# Nanobody replacements against a peptidase inhibitor of family I36

The target is a family I36 peptidase inhibitor from Nonomuraea, or possibly one domain of it.

Target sequence: MNLSRSTAVALAAIAMTGPLLSTAGPAAARSASAWNCTSLSGSSDSTSDKGGRDVWAECHKGNEWVRAYFRAYKETLELEDHHGSDPNSVVAYLTVAGVGTARFEGAGLRDRSYDEGKAVSVKVCTSDSSTKVCHTQGGGRT

Starting nanobody, numbered sequentially rather than by an antibody scheme: DVQLQESGGGLVQAGGSLRLSCAASGSFLSMTEVGWWRQAPGKEREFVARIFRKDLIQLADSVKGRFTISIDSAENTLALQMNRLKPEDTAVYYCFAYKGTSYWGQGTQVTVSS

Folding the sequences together gives this model.
Amino acid sequence: MNLSRSTAVALAAIAMTGPLLSTAGPAAARSASAWNCTSLSGSSDSTSDKGGRDVWAECHKGNEWVRAYFRAYKETLELEDHHGSDPNSVVAYLTVAGVGTARFEGAGLRDRSYDEGKAVSVKVCTSDSSTKVCHTQGGGRT
Amino acid sequence: DVQLQESGGGLVQAGGSLRLSCAASGSFLSMTEVGWWRQAPGKEREFVARIFRKDLIQLADSVKGRFTISIDSAENTLALQMNRLKPEDTAVYYCFAYKGTSYWGQGTQVTVSS
């Protein structure tokens, strides 16, 4: 056995003992491009349908955005798709208490007829793909 | 086509105030929404304040109670009054208007020193 091989152990013992730097906080680890679905989503009394309430679910990432907007007046649902970096369509769900949930795909305006005084929520999804982000907003009323 | 131009940015001490103004070549009252967004270095553009449906004011949580948004219809300008400014309010502020199409200004720099 060569004793010079044993001196290689001393090299390993003195080698750089640099700490394992956890970079668990670089700017790249914080997704600056995460969707925000809370700041702009909301509900409000209708100005045109006494007793009704409008509700909208809205998500944005930078200057790209999607919205599903229920208006109590004439009971319309408007879908907006300004997510031009994703070829997949915006998806929305309209839920009316006592009626159920309807699914809509793609930008556009839709009309539906409901009895007055029903609670309404809307859900918007950024696309119909597996990478979608969704948000549900309540507080609407027919 | 609508052109937007911001003014009123600058350097201010923490706790100070600034008023941003945005002039438009078209009527702000004809827009379905108008507002202010901002972008800090290394971050995505983020929402600050808007007037939605002509009657609803929304503010980001981080600026509620400090910022006020308004339209001067006689001058056709959109204003953002910024009070009790903090270093984290440092950003380029963009005027925004929407009616079927989005319109953006070129931005005005706001820098809040501690």

All structures and changes in binding described here are computed predictions, not measurements.

## Tyr98Gly

Replacing the binder's Tyr98, in CDR3, with glycine is predicted to be harmless, with no real gain. The tyrosine lies against target Trp65, Glu80 and His82 and hydrogen-bonds to the last two, whereas glycine makes no lasting contact. Its neighbours may compensate, as binder Phe96 now meets Trp65 and binder Ser102 bonds to His82. The starting sequence remains the working design.

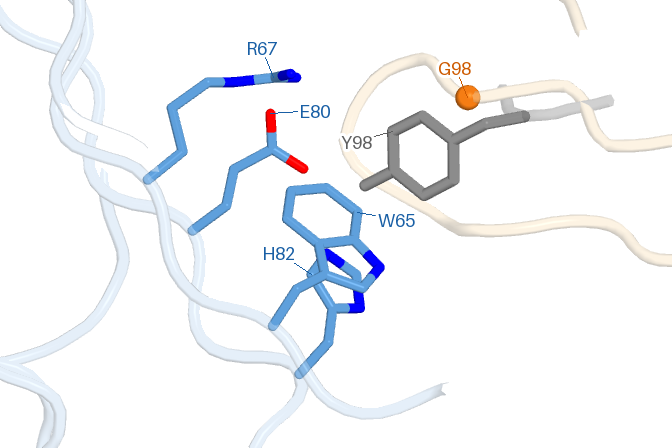
Tyr98Gly near target Trp65, Glu80 and His82, with the old side chain gray, the new one orange and target residues blue. Each close-up shows one of several predicted models, with close polar atoms joined by dashes; a bond that most other predictions lack is treated as absent in the text.

## Phe52Asp

Phe52Asp, in CDR2, is predicted to be harmful and is not kept. The phenyl ring rests on target Trp56, Arg67 and Tyr69. Aspartate instead forms salt bridges with target Arg67 and Arg71, but approaches the like-charged Glu80. The binder shifts, and its Arg53 loses a hydrogen bond to target Ser44. The new ion pairs apparently cannot repay the loss of nonpolar packing.

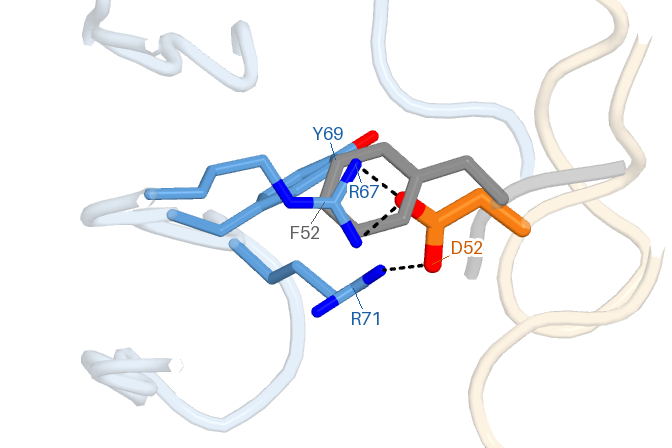
Phe52Asp near target Arg67, Tyr69 and Arg71, with the old binder laid onto the new pose.

## Phe52Tyr, Arg53Leu and Leu56Gln

Together, these CDR2 replacements are predicted to be very harmful, and all are dropped. In the working design, Phe52 and Leu56 both touch target Trp56, while Arg53 bonds to target Ser44 and pairs with Asp54. The variant removes that charge and makes both nonpolar contacts more polar, but it cannot be placed reliably on the target, so the cause remains open.

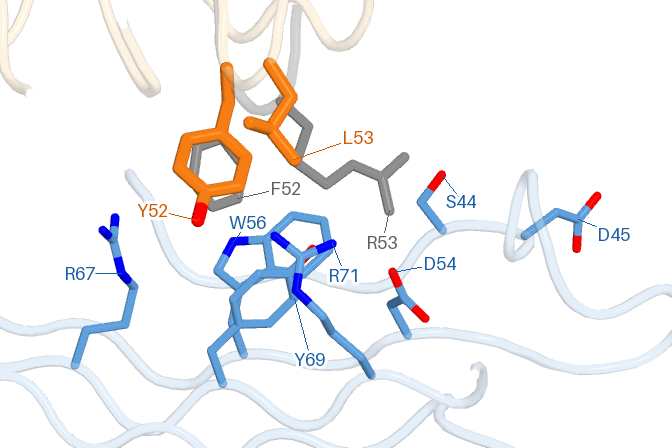
Phe52Tyr and Arg53Leu near target Asp54, Trp56 and Tyr69, with the variant laid onto the earlier pose.

## Glu33Thr, Asp55Ser and Tyr98Met

This combination is predicted to be strongly harmful and is discarded. It removes the salt bridge from Glu33, in CDR1, to target Arg67, along with Tyr98's hydrogen bonds; binder Asp55 only grazes target Thr47. No dependable complex emerges. Since Tyr98 could be removed without penalty, the lost salt bridge is a plausible cause, though an untested one.

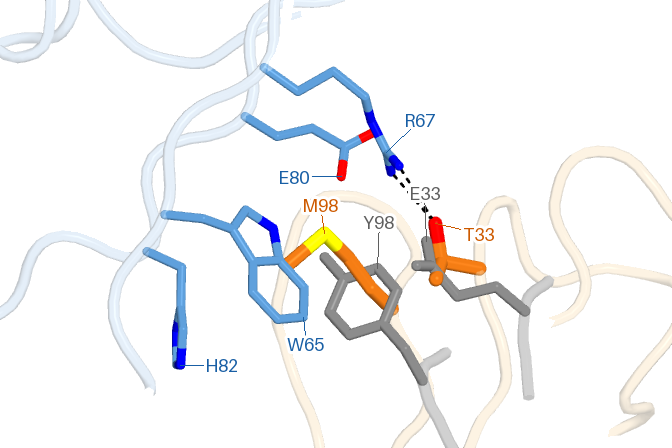
Tyr98Met and Glu33Thr near target Trp65, Arg67, Glu80 and His82.

## Leu56Phe

The prediction for Leu56Phe is neutral. Like leucine, the ring lies against target Trp56, and it also reaches target Ser44. The site seems to accept a larger hydrophobic group without rewarding it, and the working design keeps leucine.

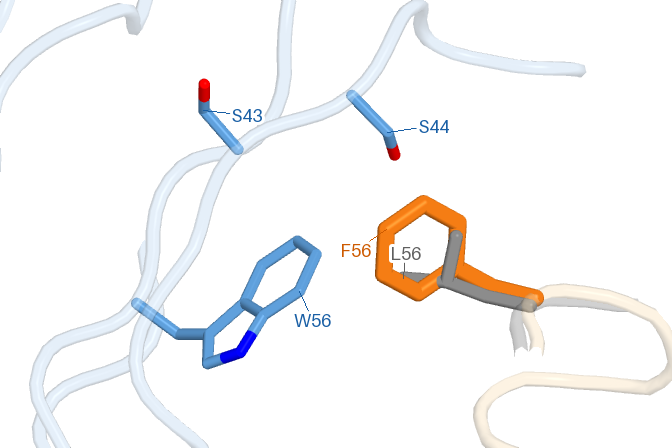
Leu56Phe beside target Ser43, Ser44 and Trp56.

## Thr32Asn and Phe52Leu

This pair is predicted to be helpful and enters the working design. In CDR1, Thr32 has no stable contact, and asparagine only brushes target Arg71 and Glu78. Leu52 retains the contact with target Trp56 but gives up Arg67 and Tyr69.

Elsewhere, binder Trp37 and Phe96 meet target Trp65 as Tyr98 leaves it, and binder Glu33 is no longer close to the like-charged target Glu58. These adjustments may contribute, but neither replacement can be credited alone.

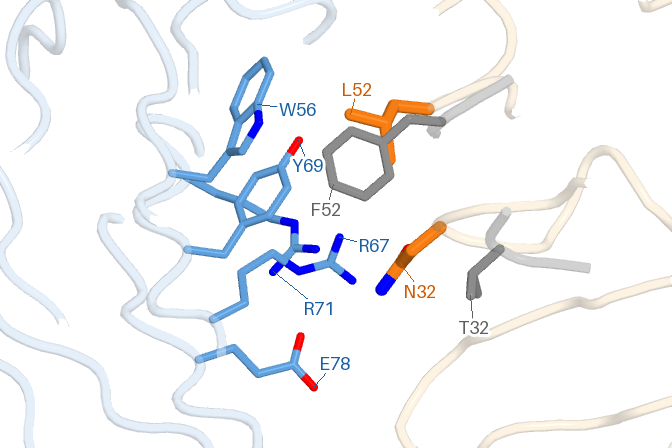
Phe52Leu and Thr32Asn near target Trp56, Tyr69, Arg71 and Glu78.

## Ser30Arg, Arg53Tyr and Tyr98Met

A helpful effect is predicted for these replacements, and all three are carried forward. Binder position 30 makes no persistent contact before or after. Arg53 bonds to target Ser44, the Asp45 backbone and Asp54; in a shifted pose, Tyr53 instead lies against target Tyr69 and Arg71 and hydrogen-bonds to Glu78. Met98 gives up tyrosine's bond to Glu78 and packs against target Trp65, Glu80 and His82.

Binder Asn32 and Asp55 also gain hydrogen bonds, to target Glu78 and Thr47 respectively. Tyr53 looks well matched to its site, although this design does not isolate its contribution.

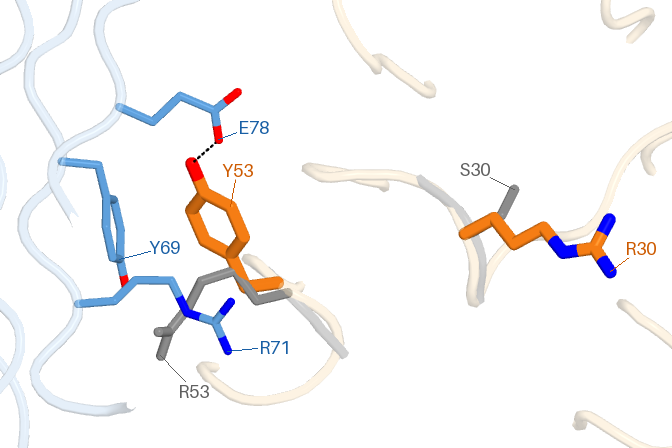
Arg53Tyr and Ser30Arg, shown with target Tyr69, Arg71 and Glu78 and the old binder laid onto the new pose.

## Leu56Arg and Gly100His

The pair is predicted to be severely harmful and is not adopted. Leu56 now rests on target Ser44 and Trp56. Arginine keeps the Trp56 contact and adds a salt bridge to target Asp54 and hydrogen bonds to Ser44, Tyr69 and the Asp45 backbone. Position 100, in CDR3, stays peripheral with either residue.

The binder moves, however, separating its Leu52 from target Trp56 and breaking the bond from its Tyr53 to Glu78. The new polar contacts may come at the expense of more valuable ones.

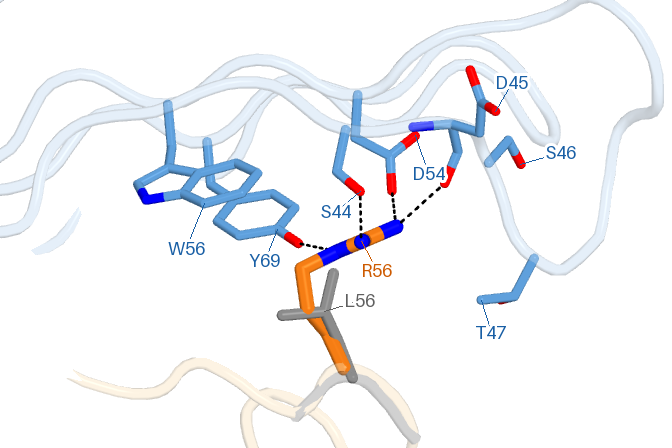
Leu56Arg near target Ser44, Asp54, Trp56 and Tyr69, with the old binder laid onto the new pose.

## Leu56Val

Valine at binder position 56 is predicted to be helpful and joins the working design. It keeps leucine's contacts with target Ser44 and Trp56 and, as the pose adjusts, also meets Asp54. Phenylalanine brought no gain in an earlier background, so a compact hydrophobic side chain may let CDR2 settle more snugly here.

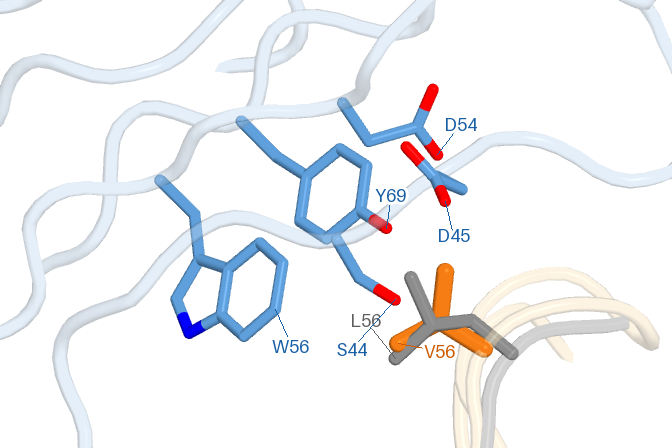
Leu56Val beside target Ser44, Asp54 and Trp56.

## Tyr53Arg

Restoring arginine at binder position 53 is predicted to be very harmful, so tyrosine stays. Arginine still lies along target Tyr69 and Arg71 and turns the Glu78 hydrogen bond into a salt bridge, but it brings positive charge close to Arg71. The pose changes, costing binder Asn32 its bond to Glu78 and binder Asp55 its bonds to Ser48 and the Thr47 backbone. A neutral ring probably suits this mixed-charge site better.

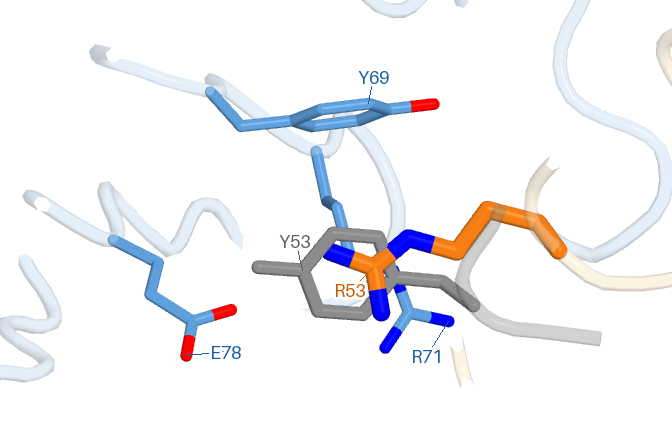
Tyr53Arg beside target Tyr69, Arg71 and Glu78.

## Arg50Phe and Leu52Phe

These CDR2 replacements are predicted to be highly harmful and are rejected. Arg50 bonds to the backbone of target Leu40 and forms a salt bridge with Glu58, despite the nearby Arg67; Leu52 now touches target Trp56 and Tyr69. The variant has no trustworthy docking position. The starting design accommodated Phe52, so suspicion falls on losing Arg50, whose polar bonds a phenyl ring cannot make.

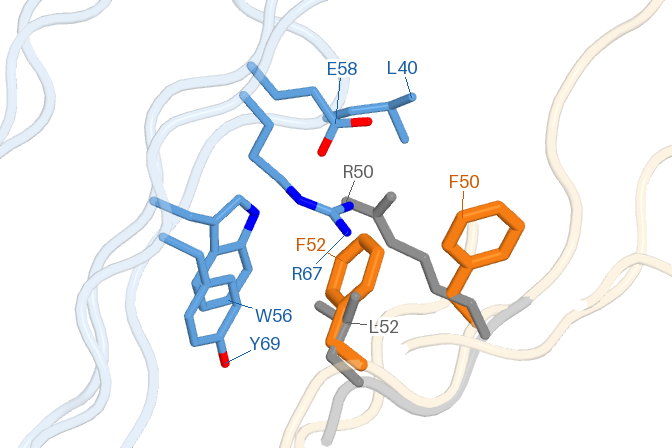
Leu52Phe and Arg50Phe near target Leu40, Trp56, Glu58 and Tyr69, with the variant laid onto the earlier pose.

## Tyr53Phe

Tyr53Phe is predicted to be harmful, and the working design is unchanged. The ring still packs against target Tyr69 and Arg71, but without a hydroxyl it cannot bond to Glu78. With little else altered, this is good evidence that the hydrogen bond contributes.

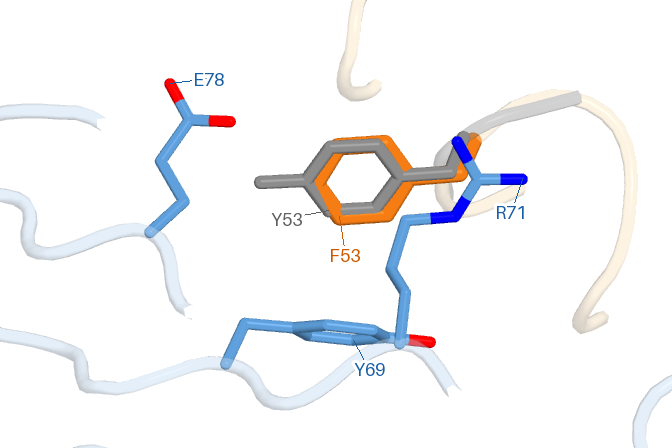
Tyr53Phe beside target Tyr69, Arg71 and Glu78.

## Arg50Glu

Reversing the charge at binder position 50 is predicted to be extremely harmful, and arginine is retained. No reliable pose is found. Glutamate cannot donate a hydrogen bond to the target's Leu40 backbone and would face the like-charged Glu58. Any attraction to target Arg67 appears insufficient to compensate.

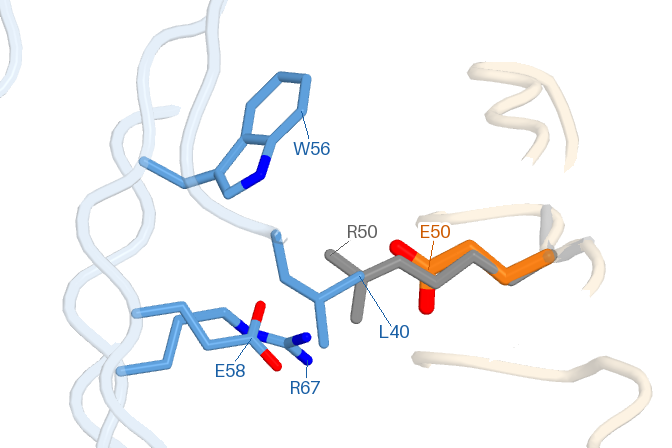
Arg50Glu near target Leu40, Glu58 and Arg67, with the variant laid onto the earlier pose.

## Tyr53His

Histidine at binder position 53 is predicted to be harmful and is set aside. In a shifted pose, it preserves the packing against target Tyr69 and Arg71 but not the bond to Glu78. Its ring can form hydrogen bonds, yet probably lacks tyrosine's reach.

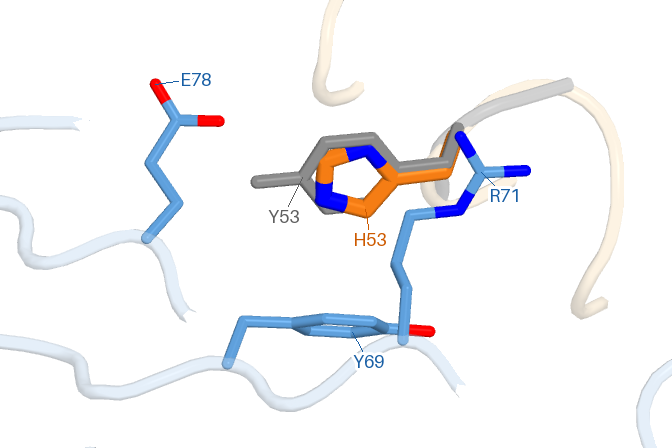
Tyr53His beside target Tyr69, Arg71 and Glu78.

## Tyr53Asn

The prediction for Tyr53Asn is strongly harmful, so tyrosine remains. Asparagine hydrogen-bonds to target Tyr69 and Arg71 rather than packing against them, and no longer bonds to Glu78. As the binder moves, its Asn32 also loses Glu78 and its Leu52 loses Tyr69. Phenylalanine and histidine cost less, suggesting that the ring matters in addition to the hydroxyl.

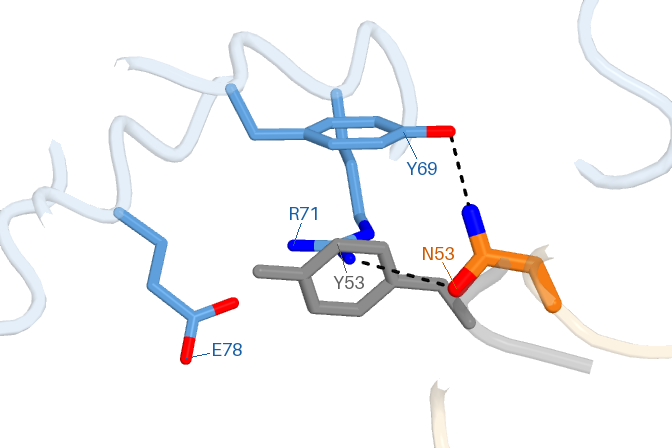
Tyr53Asn beside target Tyr69, Arg71 and Glu78.

## Val56Lys and Gln58Leu

Made together, these replacements are predicted to be very harmful, and neither is kept. Lysine puts a long, charged chain where valine fits against target Ser44, Asp54 and Trp56. Leucine removes the amide through which binder Gln58, in CDR2, bonds to the target's Leu40 backbone. The complex cannot be modelled with confidence, and either change could be responsible.

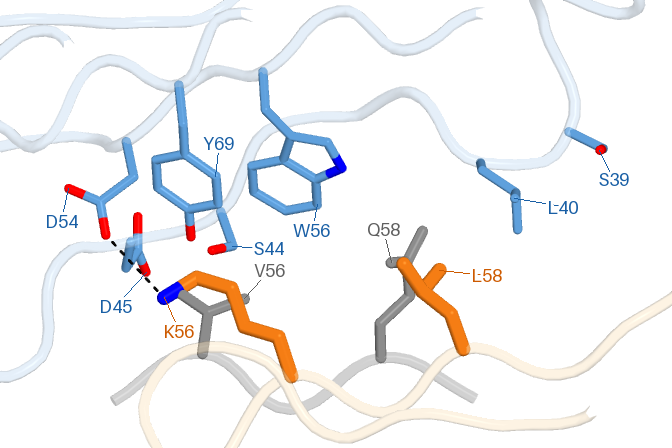
Val56Lys and Gln58Leu near target Leu40, Ser44, Asp54 and Trp56.

## Asp55Arg and Gly100Arg

This pair is predicted to be severely harmful and is dropped. Although close to the like-charged target Asp54, binder Asp55 hydrogen-bonds to the loop residues Ser46, Thr47 and Ser48, including backbone atoms. In a shifted pose, arginine bonds only to Ser48 and leans on target Tyr73, while binder Arg100 gains a backbone bond to His82. Losing the loop network is a likely cost, although the replacements are not tested separately.

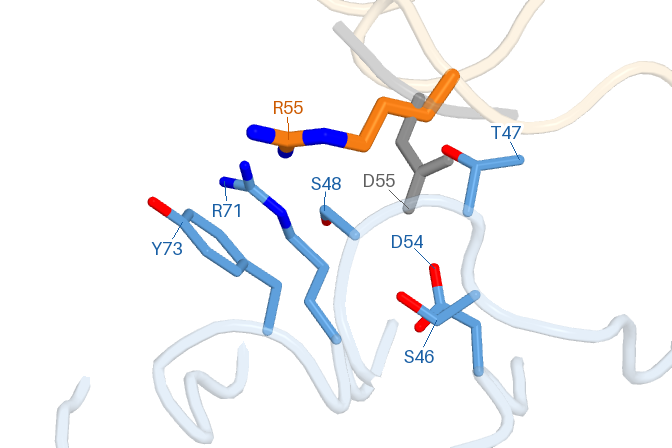
Asp55Arg near target Ser46, Thr47, Ser48 and Tyr73.

## Arg50Asn and Gly100Phe

These replacements are predicted to be highly harmful, leaving the working design as it is. Asparagine is shorter than Arg50 and cannot form its salt bridge with target Glu58. Phenylalanine adds bulk where Gly100 only skims target Glu80 and His82. No convincing pose results, as with the other Arg50 variants, though Phe100 may share the blame.

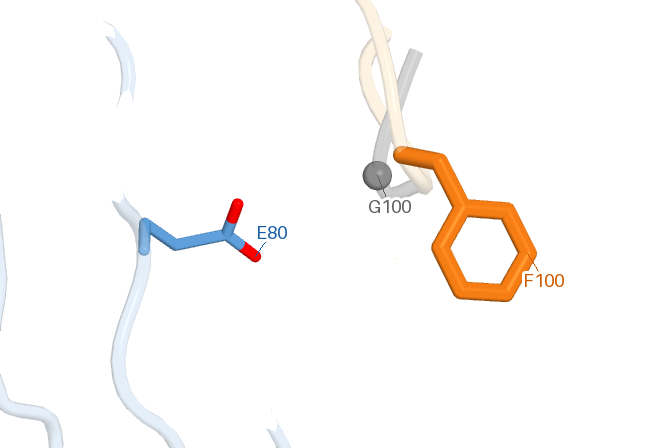
Gly100Phe near target Glu80, with the variant laid onto the earlier pose.

## The resulting design

The best design carries Ser30Arg, Thr32Asn, Phe52Leu, Arg53Tyr, Leu56Val and Tyr98Met. Its interface is modelled with confidence, and it is predicted to bind far better than the starting nanobody.

Final sequence: DVQLQESGGGLVQAGGSLRLSCAASGSFLRMNEVGWWRQAPGKEREFVARILYKDVIQLADSVKGRFTISIDSAENTLALQMNRLKPEDTAVYYCFAMKGTSYWGQGTQVTVSS

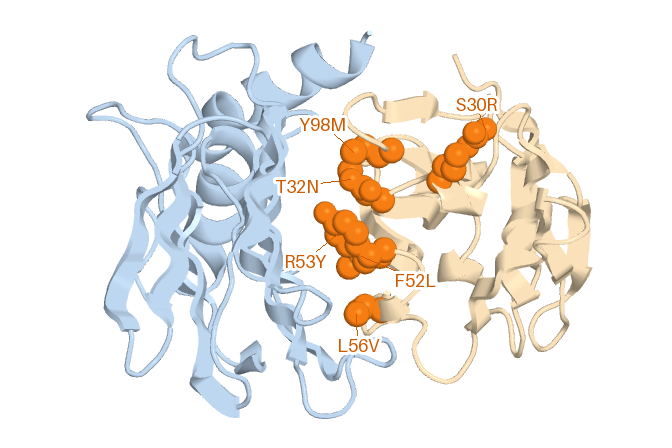
The final complex, with the target pale blue, the binder pale orange and side chains that differ from the start as orange spheres.

## What this target wants from a binder

The predictions favor an interface carried mainly by CDR2. The clearest preferences are arginine at binder position 50, bonding to target Glu58 and the Leu40 backbone; tyrosine at 53, packing against target Tyr69 and Arg71 while its hydroxyl reaches Glu78; and a compact hydrophobic residue at 56, with valine the best tried, against target Trp56. Position 52 appears to suit a nonpolar side chain such as leucine.

Evidence is less direct for keeping binder Asp55 against the target's Ser46 to Ser48 loop, Gln58 at the Leu40 backbone, Glu33 opposite Arg67 and Asn32 near Glu78. The binder's framework residues Trp37 and Phe47 cover target Leu40 but are never varied, while position 98 seems tolerant.

The predictions argue against replacing binder Arg50 or Tyr53 and against an acid at 52. More tentatively, they disfavor long, positively charged side chains at 55 and 56 and bulk at 100. Above all, they favor preserving the packing and hydrogen bonds that hold CDR2 in place over adding salt bridges that displace it.